Interviewer: The target is a DinB-like domain-containing protein from Chloroflexota, possibly just one domain of it: MPTRDENLATVRRIRNDLTGLLEGMDYCLDWRDGENWCAREVLYHLVDTPEGGIGSVIAGVLDGTRDEITILPDANNMTPERMAADIDEVLAGPLTILQTAEDAIAAASDADFADKTAMAHLPHRDIHETRTAQAFIDGLERHWGEHLNQLRTIRETLGV

The starting antibody Fv, numbered sequentially along each chain, is: VH: QVQLVQSGAEVKKPGASVKVSCKASGYTFTYYDMQWVRQAPGQGLEWMGEITPKENIKEYTENFKDRVTMTRDTSTSTVYMELSSLRSEDTAVYYCARENVPGIFDFYLDVWGQGTLVTVSS VL: DIQMTQSPSSLSASVGDRVTITCGASENIKGFLNWYQQKPGKAPKLLIYGADNLYDGVPSRFSGSGSGTDFTLTISSLQPEDFATYYCQNAFNLPLTFGQGTKVEIK

Co-folded model of the target and the binder:
Amino acid sequence: MPTRDENLATVRRIRNDLTGLLEGMDYCLDWRDGENWCAREVLYHLVDTPEGGIGSVIAGVLDGTRDEITILPDANNMTPERMAADIDEVLAGPLTILQTAEDAIAAASDADFADKTAMAHLPHRDIHETRTAQAFIDGLERHWGEHLNQLRTIRETLGV
Amino acid sequence: QVQLVQSGAEVKKPGASVKVSCKASGYTFTYYDMQWVRQAPGQGLEWMGEITPKENIKEYTENFKDRVTMTRDTSTSTVYMELSSLRSEDTAVYYCARENVPGIFDFYLDVWGQGTLVTVSS
Amino acid sequence: DIQMTQSPSSLSASVGDRVTITCGASENIKGFLNWYQQKPGKAPKLLIYGADNLYDGVPSRFSGSGSGTDFTLTISSLQPEDFATYYCQNAFNLPLTFGQGTKVEIK
């Protein structure tokens, strides 16, 4: 079972990787390799998945205010505002999500990560399972890590 | 009944291409990703890549990215895997498999096609 | 890429035996580990997902455990239909690498 400090280190590493990967990408947020997502779409997907962002889920599970979450298929709802957002605006959502997660983890005890739980629903797949706060943190690491690798690939292809 | 039905066995010469189909039924095709896994005779399982049918997004392993193309037809609920520049070591059974997992939790391959034997012989 | 190493490569056992198969990951994959069963000439079937969750319809004699880098599949009382090859799979990140397999044979 990861400690509070280990979970904090995970979130801080993700923040550092994200901000580093977006350096110098101001003018290529919309570049795409064929039909794959562009950086803008990847970042708004992180904001939308799950609805309300994973940071508020982690916070609500850890502080006991949330005992259920519904997770819908992959999303990156591109409103006119999101399509027009500059890099600072595009980063603001993900950075706020990570800060919310970090603050919640910092306020928790080591026991909370195993002891606090919520029911996770994926109704389109008929999945209804109890998950620990640690499972949501592990999910953040896996899911965001996958998408950070997408950003890394975009960056490498462009030579930025 | 959730089911994946693949096209029949193929015999090919080195340098040719093969296109394997995988038709899905019994579920909402665009709600799940589709994976491709191959197995050479007497060998283990090798993951080749995935396609997200709703968005038409593809991810391939490094070993195959230059030779594989995955496509889908949402009107027939069918995915396709095309492997080009075939070599004798591409002789294998090719499986499609449905991914049943949330984007932030565990994911697993819960329904598999019956497999398609592709034999590459000189 | 994350490498998955199974042990043993094969084993012989009798009906009723307790069988244990291990899977090691080259990196920490948390609990994102699946187990599959494959019989000759058939597609694999899912047994366990997320290290320890029994898939629907799988007999309760199958169980999984572990986290991080070390995982175990256990068959508490081997049945005739359990003679097959078993594969673990990394489900933490792409590529979804498989272990090399463990063949369970009748003694």

Designer: Every structure and binding effect here is computed, not measured.

Interviewer: Would VH E50D, N100R and V101T with VL F92M strengthen the grip?

Designer: No, the predicted grip is far weaker. In CDR-H3, VH Arg100 gains a salt bridge to target Glu129, but VH Thr101 loses valine's backbone hydrogen bond to target Arg125. VL Met92 in CDR-L3 gives up packing on target Arg142, and the pose shifts. Escaping target Glu146's like charge with VH Asp50 in CDR-H2 doesn't compensate.

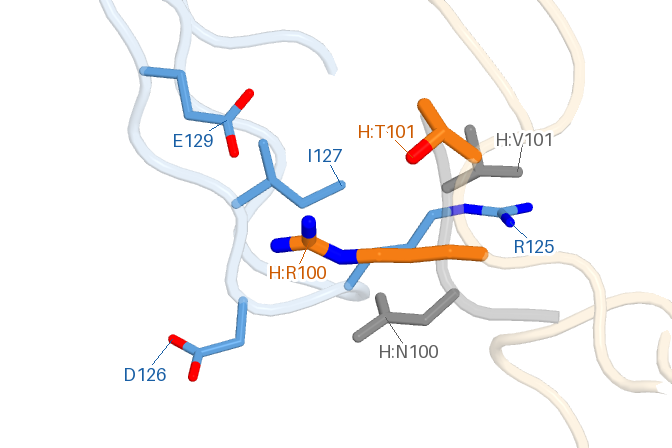
VH N100R and V101T near target Arg125 and Glu129, with old side chains gray, new ones orange and target residues blue. These views use one predicted model apiece and draw its polar contacts as dashes; a bond that most other predictions lack is treated as absent in the text.

Interviewer: Were the binder to carry VH D106T and F107Y, how would it fare?

Designer: Likely on par with the parent sequence, which stays. These CDR-H3 changes may offset each other: VH Thr106 forfeits a salt bridge to target Arg131, while VH Tyr107 keeps the ring against target Arg142 and adds hydrogen bonds to it and Glu146.

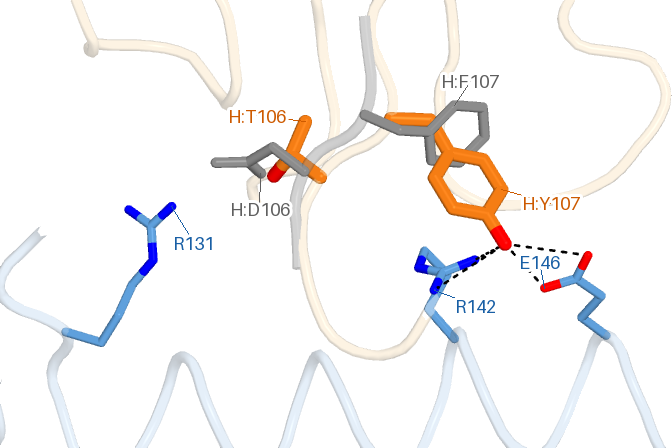
VH F107Y and D106T with target Arg131, Arg142 and Glu146.

Interviewer: Say what VH P102D with VL K30G does to the interaction.

Designer: It loosens greatly in the prediction, leaving no reliable placement. In the parent sequence, VH Pro102 in CDR-H3 rests on target Leu122, and VL Lys30 in CDR-L1 pairs with target Glu141. Putting charge beside a leucine or removing that salt bridge could each be costly.

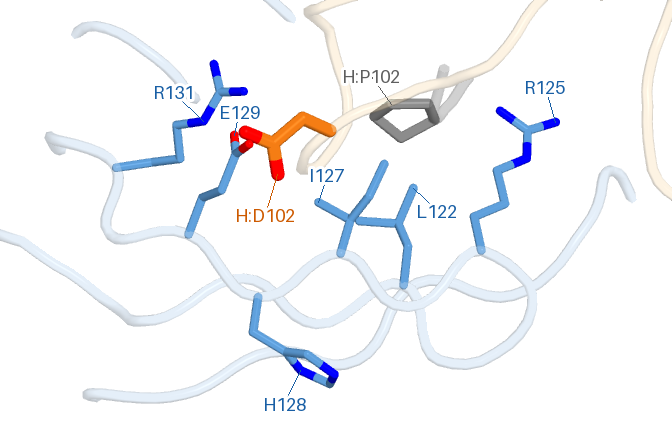
VH P102D near target Leu122, Arg125 and Ile127.

Interviewer: Would VH G103M and VL K30P compromise the hold?

Designer: Yes, severely, the model suggests, and it cannot settle on a binding mode. VH Gly103 hydrogen-bonds to target Arg142 through its backbone and may have little room for a side chain. Proline at VL 30 also removes the charge facing target Glu141.

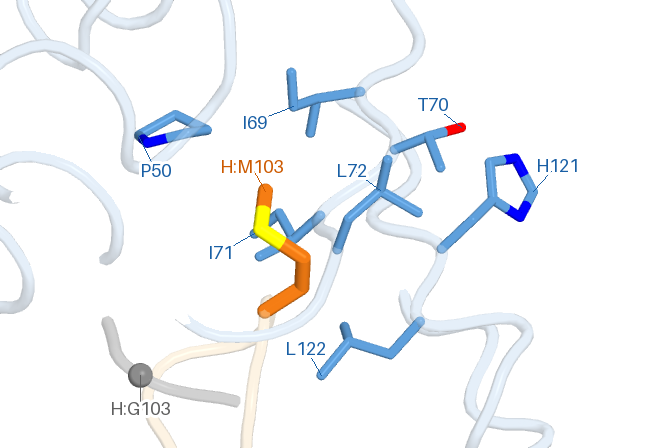
VH G103M near target Pro50, Ile71 and Leu122.

Interviewer: Would it bind better or worse after VH I57L, N100F and Y108I with VL F92E?

Designer: Much worse, by prediction, with no trustworthy pose. VH Ile57 in CDR-H2 normally lies against target Trp37, while VH Asn100 and Tyr108 only graze the target. VL Glu92 would replace a ring beside target Glu141 with a like charge, a plausible but unproven culprit.

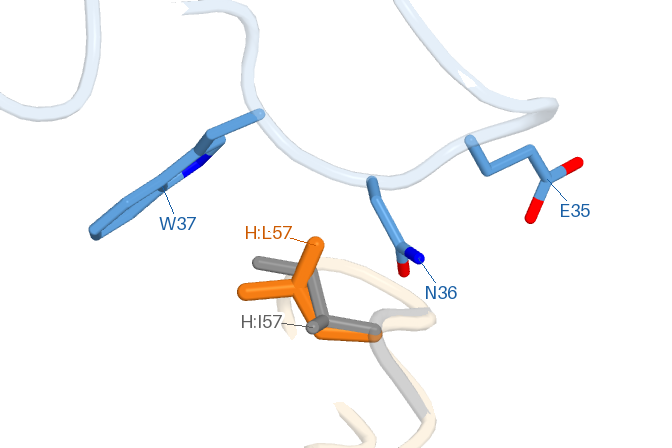
VH I57L near target Glu35, Asn36 and Trp37.

Interviewer: What do VH I57H and F105L do to binding?

Designer: They strengthen predicted binding, and this mutant becomes the parent sequence. VH His57 contacts target Asn36 instead of Trp37. VH Leu105 in CDR-H3 stays against target Ile71, Arg131 and Phe136, so a smaller hydrophobe seems sufficient. It loses contact with target Ala120 and a backbone bond to Arg142, though VL Ala91 gains one to that arginine. The contacts don't clearly explain the improvement.

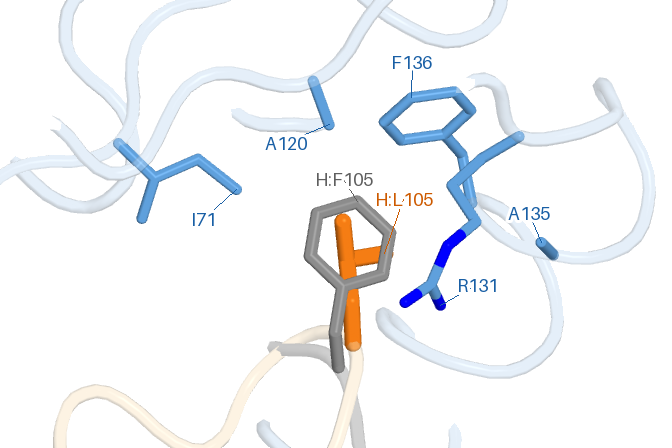
VH F105L with target Ile71, Arg131 and Phe136.

Interviewer: Would VH Y32L and K58H with VL F32L and A91V strengthen the grip?

Designer: No, the computed grip is far weaker and the placement uncertain. Two CDR1 rings disappear: VH Tyr32 from target Arg125, and VL Phe32 from target Asp138 and Arg142. Flat rings often suit arginine, which may matter here. Valine could also disturb the backbone bond at VL 91, whereas VH Lys58 only brushes target Asn36.

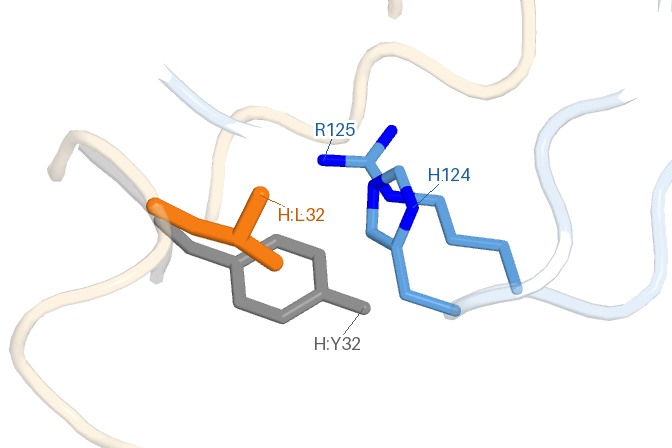
VH Y32L near target His124 and Arg125.

Interviewer: How would a mutant with VL K30R and Y49D fare?

Designer: Likely worse than the parent sequence. VL Arg30 keeps the salt bridge to target Glu141 but approaches the positive target Arg13. In the framework, VL Asp49 replaces tyrosine's packing and hydrogen bond to target Glu129 with a like charge. Either repulsion could contribute.

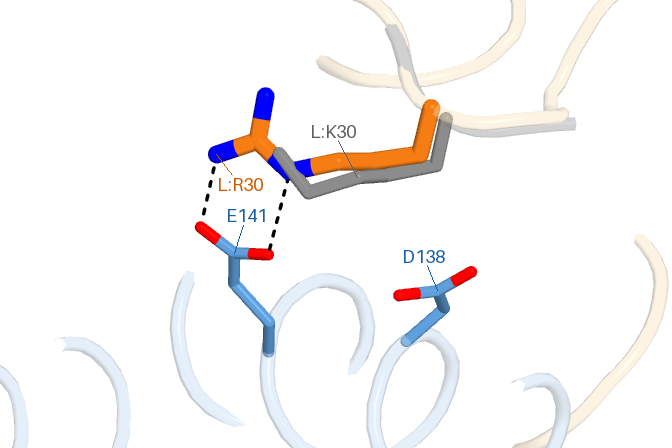
VL K30R with target Asp138 and Glu141.

Interviewer: Say what VH V101D with VL N53R does to the interaction.

Designer: The modelled interaction tightens, and both substitutions carry forward. In CDR-L2, VL Asn53 only skims target Arg131; arginine reaches a salt bridge with target Glu129 and a hydrogen bond to the Thr130 backbone, despite Arg131's like charge. VH Asp101 keeps a backbone bond to target His124 but sits near the acidic Asp74. The arginine looks the likelier contributor, though neither is tested alone.

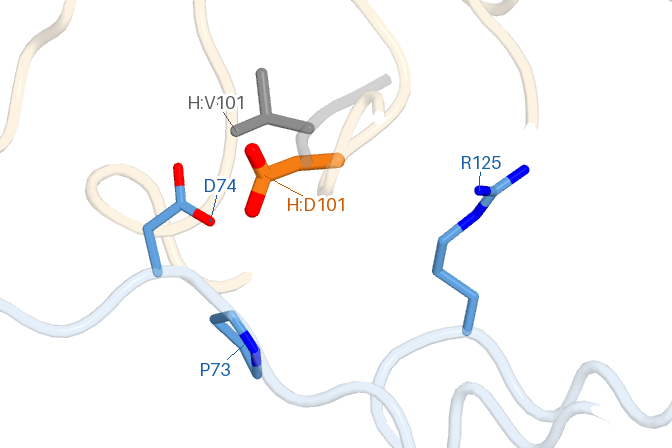
VH V101D near target Pro73, Asp74 and Arg125.

Interviewer: Would VH N100Q, G103A and I104V with VL F92L compromise the hold?

Designer: Yes, the predicted loss is large, and the pose moves. VH Val104 in CDR-H3 loses isoleucine's packing on target Thr49, Pro50 and His143. VH Ala103 touches that histidine but drops the bond to target Arg142, and VL Leu92 hardly reaches target Glu141 and Arg142. VH Gln100 adds a hydrogen bond to target Arg125, yet these conservative substitutions together seem to spoil a close fit.

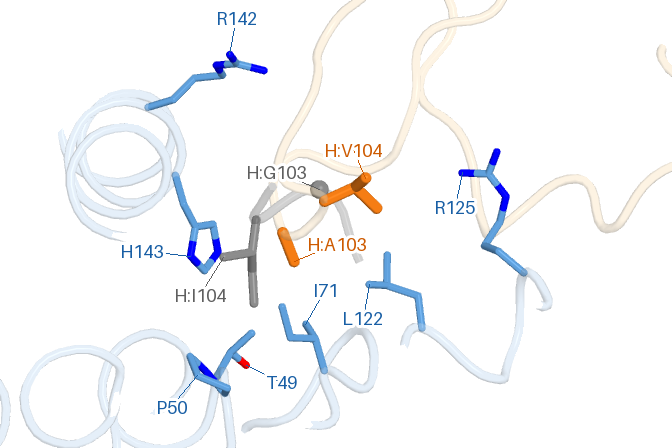
VH I104V and G103A near target Thr49, Pro50, Arg142 and His143.

Interviewer: Would it bind better or worse after VL F32N and Y49D?

Designer: Far worse, apparently, as the prediction finds no convincing arrangement. Asparagine removes the ring covering target Asp138 and Arg142, and aspartate again replaces a hydrogen-bond donor to target Glu129 with an acid.

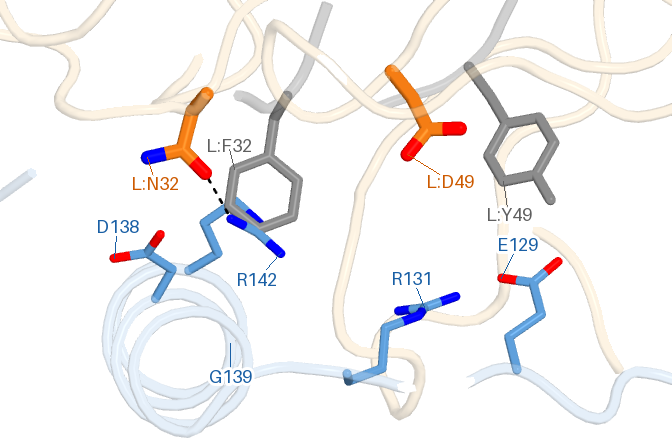
VL F32N and Y49D near target Glu129, Asp138 and Arg142.

Interviewer: What do VH I104W and D106Q do to binding?

Designer: They weaken computed binding. VH Trp104 extends isoleucine's contacts to target Ile54, Phe136 and Gly139, but VH Gln106 gives up the salt bridge to target Arg131, and VH Gly103 loses its bond to target Arg142. Since the earlier D106T mutant holds up without that bridge, I suspect the bulky ring displaces the loop.

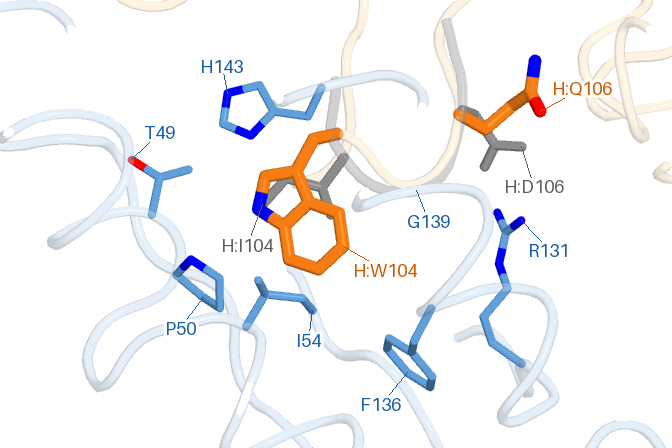
VH I104W and D106Q with target Ile54, Arg131, Phe136 and His143.

Interviewer: Would VH N56G, P102I, D106A and F107Y strengthen the grip?

Designer: Yes, the predicted grip strengthens, making this the parent sequence. VH Ile102 lies against target Ile127, whereas proline contacts Ile71. VH Ala106 surrenders the bridge to target Arg131 but also sheds a repulsion from Glu129, and VH Tyr107 stays on target Arg142. In CDR-H2, VH Gly56 loses a hydrogen bond to target Glu35, which gains a salt bridge from framework VH Arg72. No single substitution can take the credit.

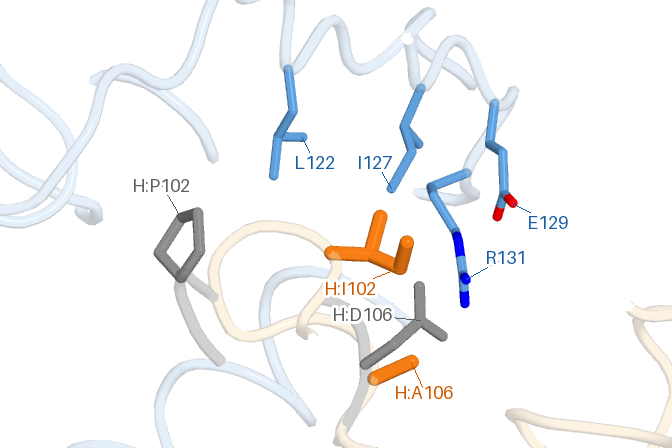
VH P102I and D106A near target Ile127, Glu129 and Arg131.

Interviewer: Were it to carry VH Y31F and Y32I, how would it fare?

Designer: Likely level with the parent sequence, which is retained. In CDR-H1, VH Phe31 still covers target Pro73, but its backbone bond to target Arg125 goes, and VH Ile32 loses tyrosine's packing on that arginine. Those contacts appear dispensable in this setting.

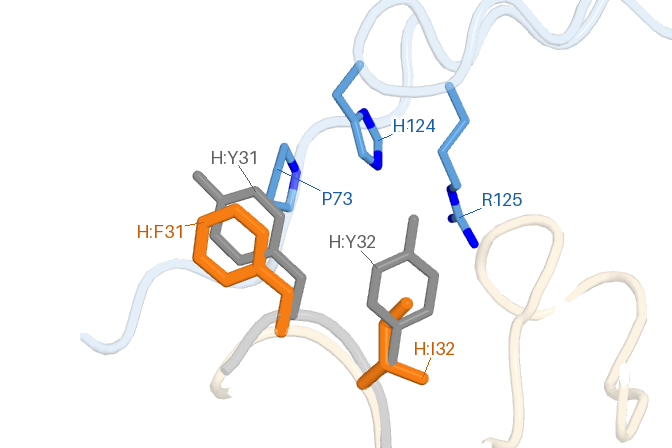
VH Y31F and Y32I near target Pro73, His124 and Arg125.

Interviewer: Say what VH G56M and Y107W do to the interaction.

Designer: They are expected to loosen it. VH Met56 adds packing on target Glu35, which glycine scarcely reaches, and VH Trp107 still meets target Arg142. However, VH His57 loses a hydrogen bond to the target Trp37 backbone, so the added bulk may unsettle CDR-H2.

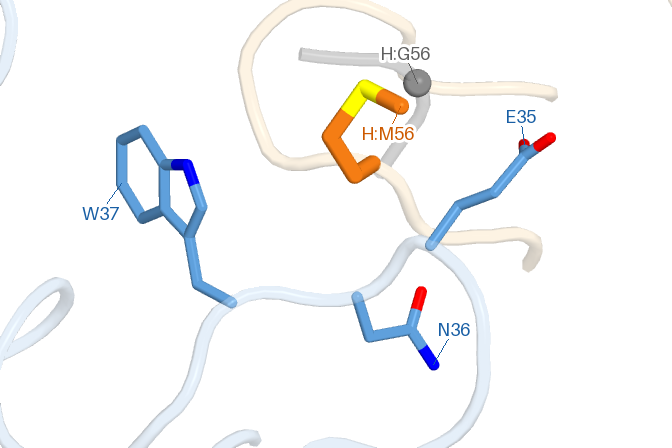
VH G56M near target Glu35, Asn36 and Trp37.

Interviewer: Which sequence comes out best overall?

Designer: The one with VH N56G, I57H, V101D, P102I, F105L, D106A and F107Y plus VL N53R, predicted to bind far better than the start, with a confidently modelled interface: VH: QVQLVQSGAEVKKPGASVKVSCKASGYTFTYYDMQWVRQAPGQGLEWMGEITPKEGHKEYTENFKDRVTMTRDTSTSTVYMELSSLRSEDTAVYYCARENDIGILAYYLDVWGQGTLVTVSS VL: DIQMTQSPSSLSASVGDRVTITCGASENIKGFLNWYQQKPGKAPKLLIYGADRLYDGVPSRFSGSGSGTDFTLTISSLQPEDFATYYCQNAFNLPLTFGQGTKVEIK

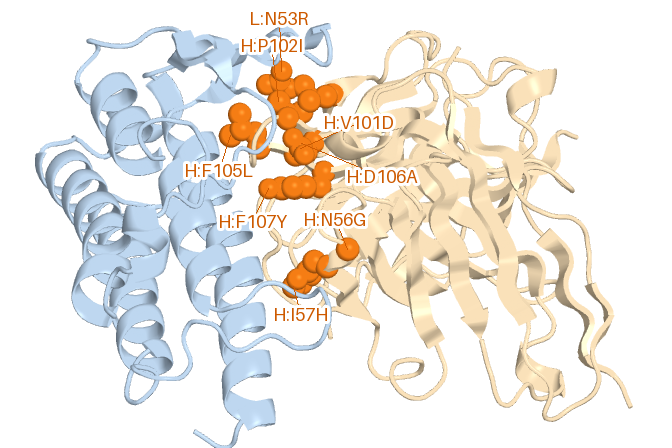
The final complex, with the target pale blue, the binder pale orange and side chains that differ from the start as orange spheres.

Interviewer: What does this target want from a binder?

Designer: The predictions favor moderately sized hydrophobes in CDR-H3: VH Ile102 on target Ile127, VH Ile104 against target Ile54 and His143, and VH Leu105 against target Phe136, with glycine kept at VH 103. They favor rings around target Arg142, from VH Tyr107 and VL Phe32 and Phe92.

Around those, the model prefers complementary charges and hydrogen bonds. VL Lys30 meets target Glu141, VL Arg53 and Tyr49 meet target Glu129, VH Lys58 and Arg72 meet target Glu35, and VH Asp101 ends up paired with target Arg125. VH His57 bonds to the target Trp37 backbone and Gln150, while VH 31, 32 and 106 look more forgiving.

The predictions argue against an acid at VL 49, removing VL Lys30's charge or the light-chain rings, resizing VH Ile104, and adding bulk at VH 56 or 103. Because every mutant combines substitutions, each of these preferences remains an inference.